Fitting a nanobody to a charged patch on a nucleotidyltransferase family protein

The chemical problem at this site is that there is little hydrophobic surface to bury. The target, a nucleotidyltransferase family protein from Limisphaerales, offers a short helical patch of alanine, leucine and serine surrounded by charges of both signs. A binder has to cover that patch while compensating the polar groups it takes out of water. Every structure and binding outcome here is computed, and none has been checked by experiment.

Target sequence: MRTCGILLAAGRARRMGQPKLLLPWGHSTVLATVADAFLGAGLDPVLVVVGPGSEALRAALTGRPVRLVENPDPEGEMLRSVRCGLSAAPKDADAFAVSPADLPGLTAELIRGLLTGHERLGGKITVPVWQGRRGHPLIFAAELRAEVLSRFDGVGLRGLLEAHAAEVREWPAPDASPLLDFDTPEDYARGLARWKTARAGGDPR

Starting nanobody (VHH): QVQLVESGGALVQPGGSLRLSCAASGFTLSNYVTRWYRQAPGKEREWVAGMAIDPDITSYEDSVKGRFTISRDDARNTVYLQMNSLKPEDTAVYYCNVNVGRDYWGQGTQVTVSS

The two are predicted to dock like this:
């Protein structure tokens, strides 16, 4: 099964006062950390959807086998960025894994588990769940591509989940990382502290 | 000024055909996803068909699949809905829709399928 990864990196970080995807995370940036998780999970290709004036994001990804895709109008709804990724994706992909790029807690191991869950749970759409809450990445079968490209304006991928509710499978995530995005400096500091504590606390794997 | 004008609605017998048109002005239609919706009396507006920016990529609600076809004429800045094998349950006001920063709707065109 070939799954194309789509990272959504076109959004503005108004509440951060600085480009949040370029903030440090361990020995890397937020953006490069999530891109490496996608690559390490075996997603192929990995597309990073960026807005105009994205030179710094490109520099942060130097040396990584990712492909940047431009959304020329990132002020619109997030669905436009998803569509930019889908339009650039290989036509022979079997599935897509879509995520905002501001979840630096995601790991290759978690995403591999989610991909295996998608194959085994037998649905067209798979979402990770932690403590009753749905998170990212979202995986959906390639047969839904045309519908995403032509239907859900104004409602986004939530509309896809609603229209295909019988084909949605919830995958139990091993931790909260699918939910740990950030929008404020306080969110970032808390997420980073949590990430550091989890590594120091002797997580077996 | 963004404007959408539907036409082509009529009274037809079951099994008949109609072609609806939606003429767009104030923007280039081929740069946007275009959709048809319908609203039957006493019901909520429902999605019928959509066309991505690539006109070869289309999708349809299950009850119209195989009977309805969305198409676009870029030279006329117009999107169409060809409706074949019409049934009484297709009776509705039909709207075209585009999102150009926000949702724009036409005034609607009445299709009535009655014996």
């Amino acid at each position: 099964m070939r799954t194309c990864g789509i990272l959504l990196a076109a959004g503005r970080a108004r509440r951060m006062g600085q480009p949040k995807l370029l903030l440090p995370w361990g020995h890397s940036t937020v953006l490069a950390t999530v891109a490496d998780a996608f690559l390490g999970a075996g997603l192929d290709p990995v597309l990073v959807v960026v807005g105009p004036g994205s030179e710094a994001l490109r520099a942060a990804l130097t040396g990584r086998p990712v492909r940047l895709v431009e959304n020329p109008d990132p002020e619109g709804e997030m669905l436009r960025s998803v569509r930019c990724g889908l339009s650039a994706a290989p036509k022979d992909a079997d599935a897509f894994a879509v995520s905002p790029a501001d979840l630096p807690g995601l790991t290759a191991e978690l995403i591999r588990g989610l991909l295996t869950g998608h194959e085994r749970l037998g649905g067209k759409i798979t979402v990770p769940v932690w403590q009753g809450r749905r998170g990212h990445p979202l995986i959906f079968a390639a047969e839904l591509r045309a519908e995403v490209l032509s239907r859900f304006d104004g409602v986004g991928l939530r509309g896809l989940l609603e229209a295909h509710a019988a084909e949605v499978r919830e995958w139990p995530a091993p931790d909260a990382s699918p939910l740990l995005d950030f929008d404020t400096p306080e969110d970032y500091a808390r997420g980073l502290a949590r990430w550091k504590t989890a590594r120091a606390g002797g997580d077996p794997r | 000024q963004v404007q959408l004008v539907e036409s082509g609605g009529a009274l037809v017998q079951p099994g008949g055909s109609l072609r609806l048109s939606c003429a767009a002005s104030g923007f280039t239609l081929s740069n946007y996803v275009t959709r048809w919706y319908r609203q039957a009396p006493g019901k909520e507006r429902e999605w019928v068909a959509g066309m991505a920016i690539d006109p070869d990529i289309t999708s349809y609600e299950d009850s119209v699949k195989g009977r309805f076809t969305i198409s676009r004429d870029d030279a006329r800045n117009t999107v169409y809905l060809q409706m074949n094998s019409l049934k009484p349950e297709d009776t509705a006001v039909y709207y075209c829709n585009v999102n150009v920063g926000r949702d724009y709707w036409g005034q609607g065109t009445q299709v009535t399928v009655s014996s």

Numbering is sequential along each chain and follows no antibody scheme. In the starting model, the binder's CDR2 covers the helical patch: A52 rests on target L149, I57 lies against target A146 and L149, and S59 contacts target E147 while hydrogen bonding to S150. In CDR1, V33 meets target S150, and R35 forms a salt bridge with target D153 despite sitting near the like charge of target R83. Framework W47 leans on target R151, and N99 in CDR3 touches target D153. Each mutant is made from the current lead and compared with it, and all edits are in the binder.

Under G101R, the predicted affinity moves upward. This CDR3 glycine has no steady partner, and the arginine only grazes target R80. A glancing contact between two positive side chains does not explain the gain, but G101R is carried forward.

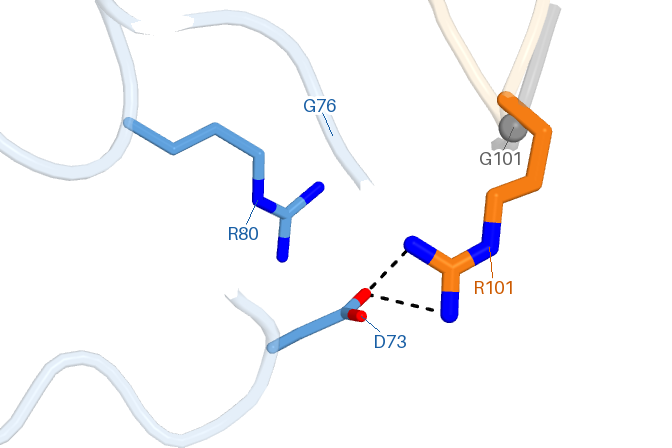
G101R near target D73, G76 and R80, with the old side chain gray, the new one orange and target residues blue. Here and below, any dashes link polar atoms that lie close in one sampled model; the text follows the consensus of the predictions, so the two can differ.

What N99Y does to predicted binding is weaken it severely. The CDR3 asparagine sits against target D153, whereas the tyrosine mutant cannot be placed reliably on the target. The ring may be too large for that spot as this lead sits, and N99 stays.

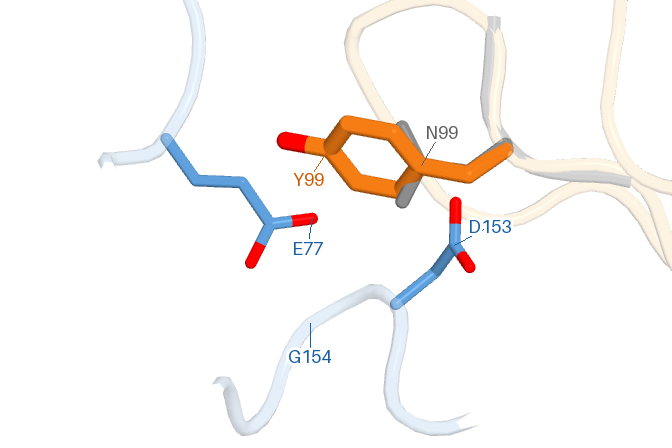
N99Y laid onto the current lead's pose, with target E77, D153 and G154.

Provided I53P is present, the binder's hold is expected to loosen greatly. I53 in CDR2 has no consistent target contact, yet the proline mutant has no dependable binding mode. Proline restricts the backbone, so it could disturb the neighboring binder residues that do make contact. The edit is dropped.

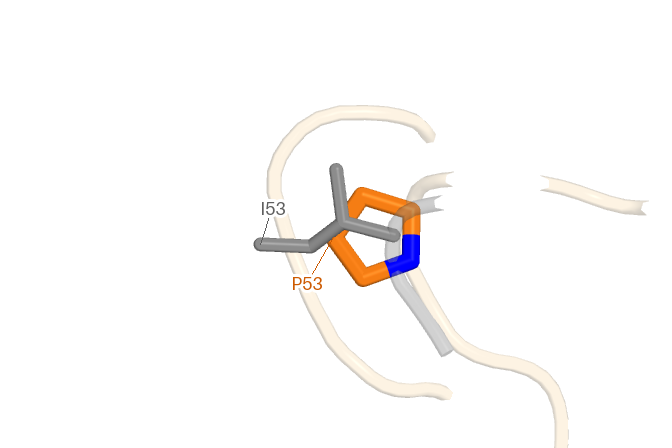
I53P overlaid on the current lead's pose, with no target residue close enough to draw.

Once G50T is made, the modeled interaction is badly undermined. G50 in CDR2 just brushes target S150, and with threonine no convincing complex emerges. A likely reading is that the missing side chain lets the target helix come close, so a branched residue gets in the way. The lead is unchanged.

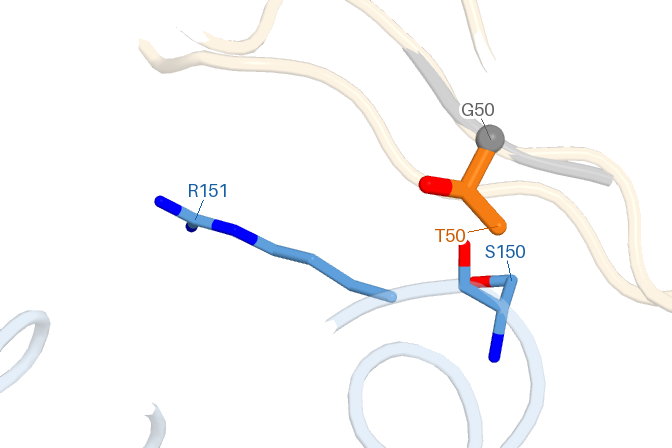
G50T laid onto the current lead's pose, beside target S150 and R151.

What is modeled next is A52Y, and it appears to impair binding heavily. In the current lead, this CDR2 alanine nestles against target L149 and S150. Tyrosine keeps the L149 contact and hydrogen bonds to target S87, but it loses S150 and the binder shifts. The new bond apparently does not repay the disturbed fit, so alanine stays.

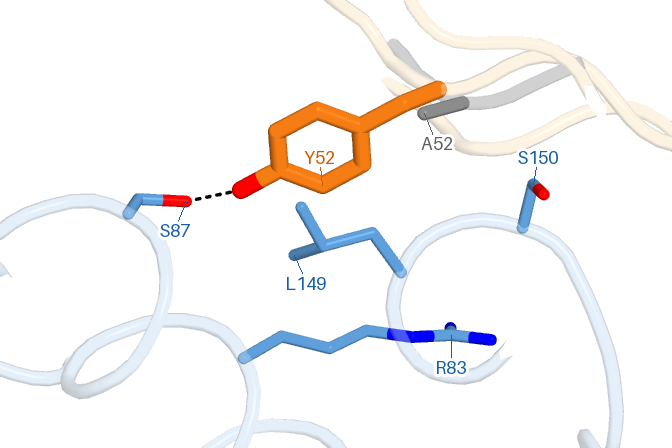
A52Y with target R83, S87, L149 and S150.

G50F, I57F and S59K together: predicted binding deteriorates sharply versus the current lead. The original CDR2 residues cover target A146, E147, L149 and S150, and the mutant finds no reliable orientation. All three edits add bulk against the same helix, so crowding is plausible, though none can be blamed individually. The set is discarded.

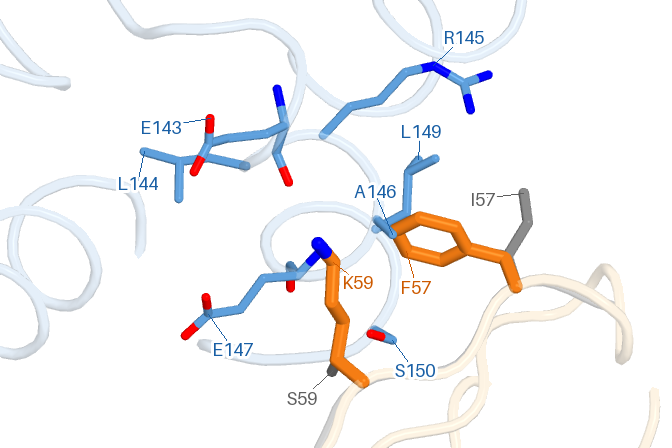
I57F and S59K laid onto the current lead's pose, facing target R145, A146, E147, L149 and S150.

Under S59H, the computed affinity falls a long way. Histidine still touches target E147 but gives up the serine's hydrogen bond to target S150. Binder A52 also loses S150, while binder V33 picks up target R83. This suggests that a small hydroxyl suits this CDR2 position better than a ring, and S59 is retained.

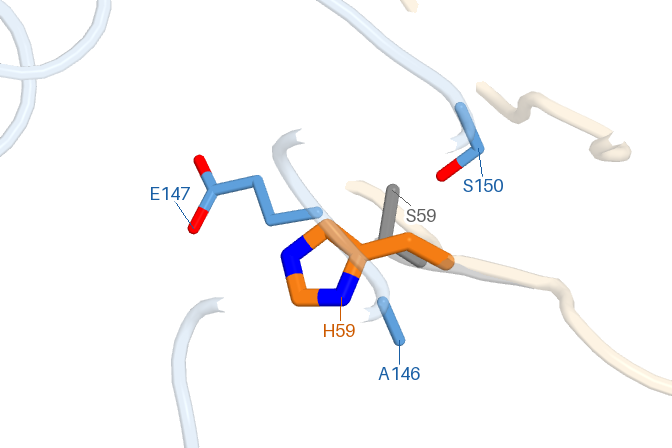
S59H with target A146, E147 and S150.

What G50S, M51V and R101G jointly do to modeled binding is weaken it drastically. Binder G50 and M51 in CDR2 lightly touch target S150, and binder R101 skims target R80, but the mutant has no trustworthy placement. It undoes an earlier gain while altering two residues beside the helix, so the causes cannot be separated. None of the three is kept.

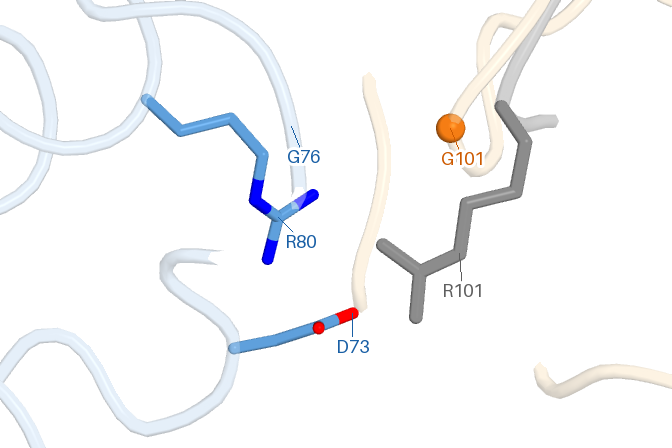
R101G with target D73, G76 and R80.

With R101W present, the binder's grip is predicted to slacken considerably. The arginine's slight contact with target R80 gives way to a complex too uncertain to interpret. A flexible, charged residue may suit this polar edge better than a large aromatic one, although the contacts do not establish that. R101 remains.

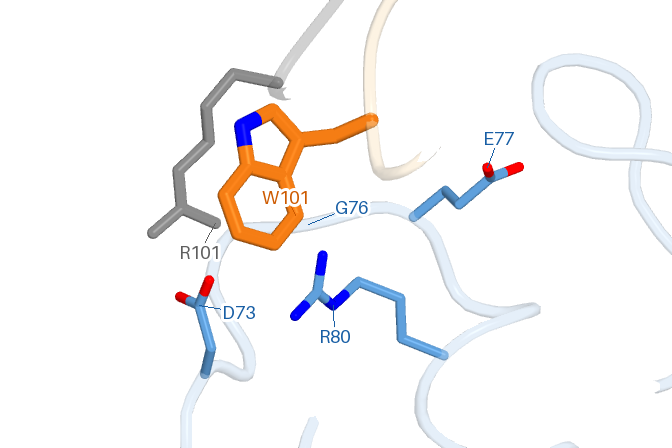
R101W overlaid on the current lead's pose, near target D73, G76, E77 and R80.

Once G50Y is made, the predicted interaction is much weaker. Glycine's light touch on target S150 is again replaced by an unresolved binding mode. Every mutant with a side chain here, alone or in company, has fared poorly, which points to a lack of room. The lead keeps its glycine.

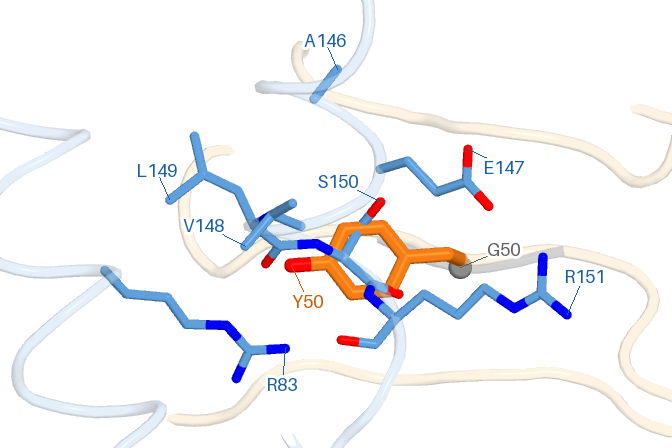
G50Y laid onto the current lead's pose, with target R83 and the stretch from A146 to R151.

The edit modeled in this case is I57V, and it appears to enhance binding. Valine lies against target A146 and L149 just as isoleucine does. One carbon fewer may let CDR2 settle more comfortably, but the unchanged contacts leave the reason open. I57V joins G101R in the current lead.

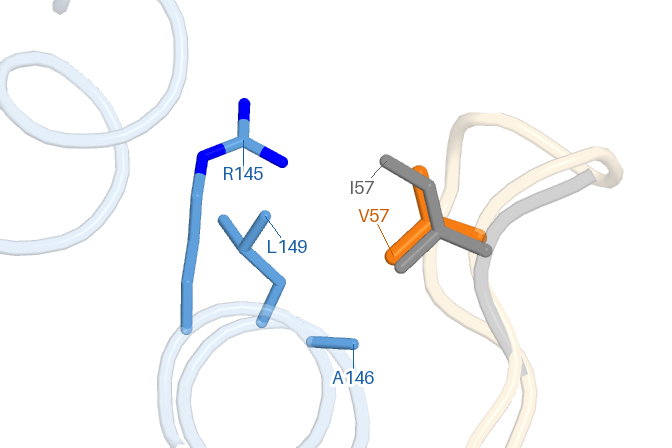
I57V with target R145, A146 and L149.

I53P, now alongside V57: computed binding drops far below that of the current lead. Neither isoleucine nor proline holds a lasting contact with the target, so the cost is presumably indirect, perhaps through the shape of CDR2. The lead stays as it is.

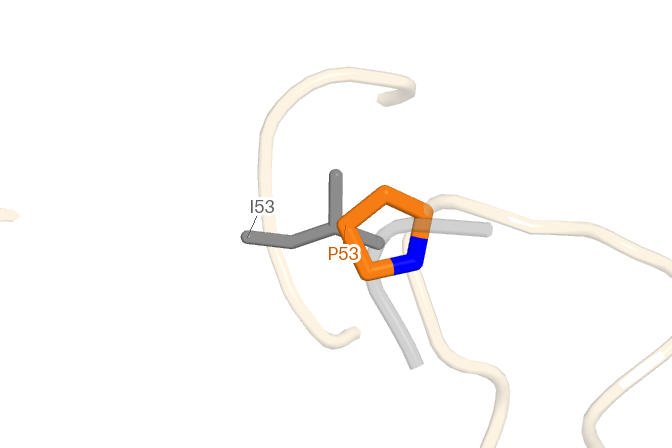
I53P, with no target residue near enough to be shown.

Under V33T, the expected affinity rises. Valine in CDR1 rests on target S150, while threonine instead hydrogen bonds to target D153. The two side chains are nearly the same shape, so the gain probably comes from offering a hydroxyl to a nearby carboxylate without adding bulk. The current lead now carries V33T, I57V and G101R.

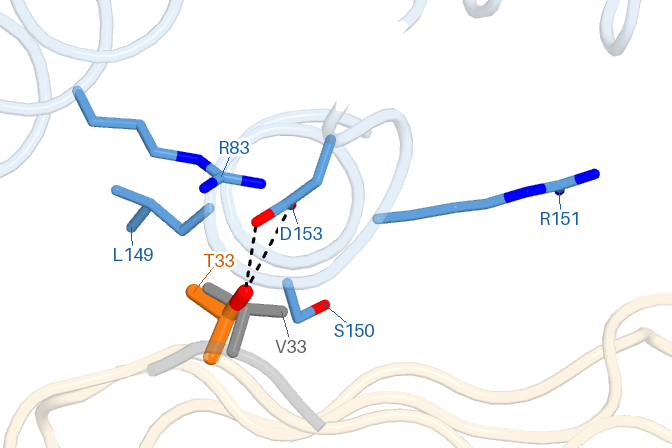
V33T with target R83, L149, S150, R151 and D153.

What V57E does to predicted binding is weaken it. Glutamate leaves target A146 and L149 to form salt bridges with target K91 and R145, and the binder shifts. Binder T33 and R35 now lie against target S150, with R35 hydrogen bonding to its backbone. In exchange, target D153 loses its hydrogen bond from T33 and its packing with R35, and binder A52 comes off target L149. The new charge pairs seem not to cover those losses, so the edit is not kept.

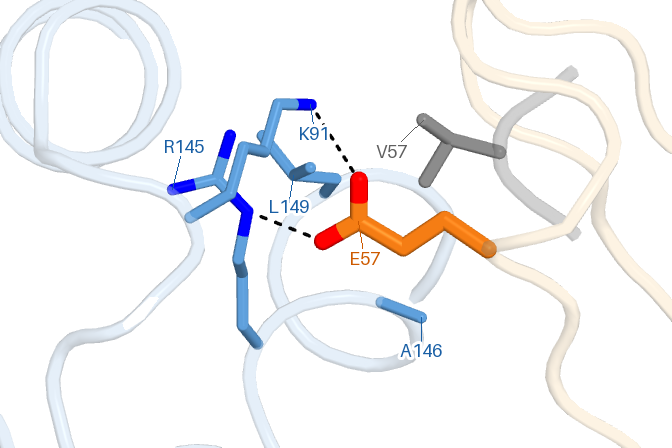
V57E with target K91, R145, A146 and L149.

Provided I53P, V57E and N99Y are present together, the binder's hold is predicted to tighten. P53, like the isoleucine, has no steady partner. E57 trades target A146 and L149 for packing and a salt bridge with target R145. Y99 leaves target D153, hydrogen bonds to target D73 and lies against target R80. The binder shifts, again bringing its T33 and R35 onto target S150 at the cost of their hydrogen bond and packing, respectively, with D153. Binder W47 also loses a contact with target E147.

Each of these edits is unfavorable singly, although only V57E was tried alone on this same lead. One inference is that the shifted binder can reach both flanks of the site, with proline perhaps suiting CDR2 in that arrangement. No single edit can take the credit, and all three are carried forward.

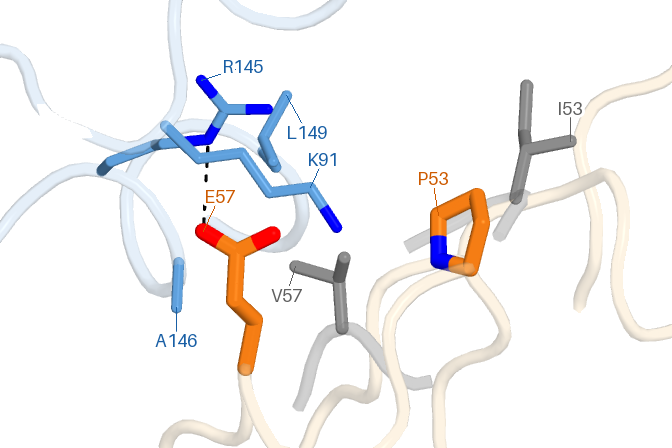
V57E and I53P with target K91, R145, A146 and L149.

That mutant is the best design overall, with a confidently modeled interface and far better predicted binding than the start. Its net edits are V33T, I53P, I57E, N99Y and G101R.

Final sequence: QVQLVESGGALVQPGGSLRLSCAASGFTLSNYTTRWYRQAPGKEREWVAGMAPDPDETSYEDSVKGRFTISRDDARNTVYLQMNSLKPEDTAVYYCNVYVRRDYWGQGTQVTVSS

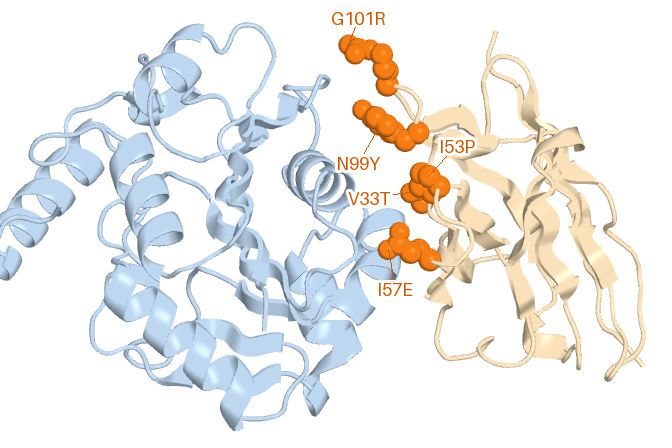
The whole final complex, with the target pale blue, the binder pale orange and side chains that differ from the start as orange spheres.

What the predictions favor is a close, polar fit around target S150. In the final model, binder T33 rests on it, S59 and W47 hydrogen bond to it, and R35 and W47 bond to its backbone. Around that center, binder R35, D54 and E57 pair with the opposite charges of target D153, K91 and R145, while binder Y99 offers a hydroxyl to target D73 and a ring to target R80. Like charges remain close between binder R35 and target R83, and between binder D103 and target D153, and neither binder residue was varied.

The models prefer small binder residues against the helix: glycine at 50, alanine at 52, serine at 59 and threonine at 33. They also prefer arginine to glycine or tryptophan at 101, for unclear reasons. Valine is the favored single edit at 57, while glutamate there pays off only in the combination with P53 and Y99. On these predictions, avoid adding bulk at 50, 52 or 59, and treat P53, E57 and Y99 as a set.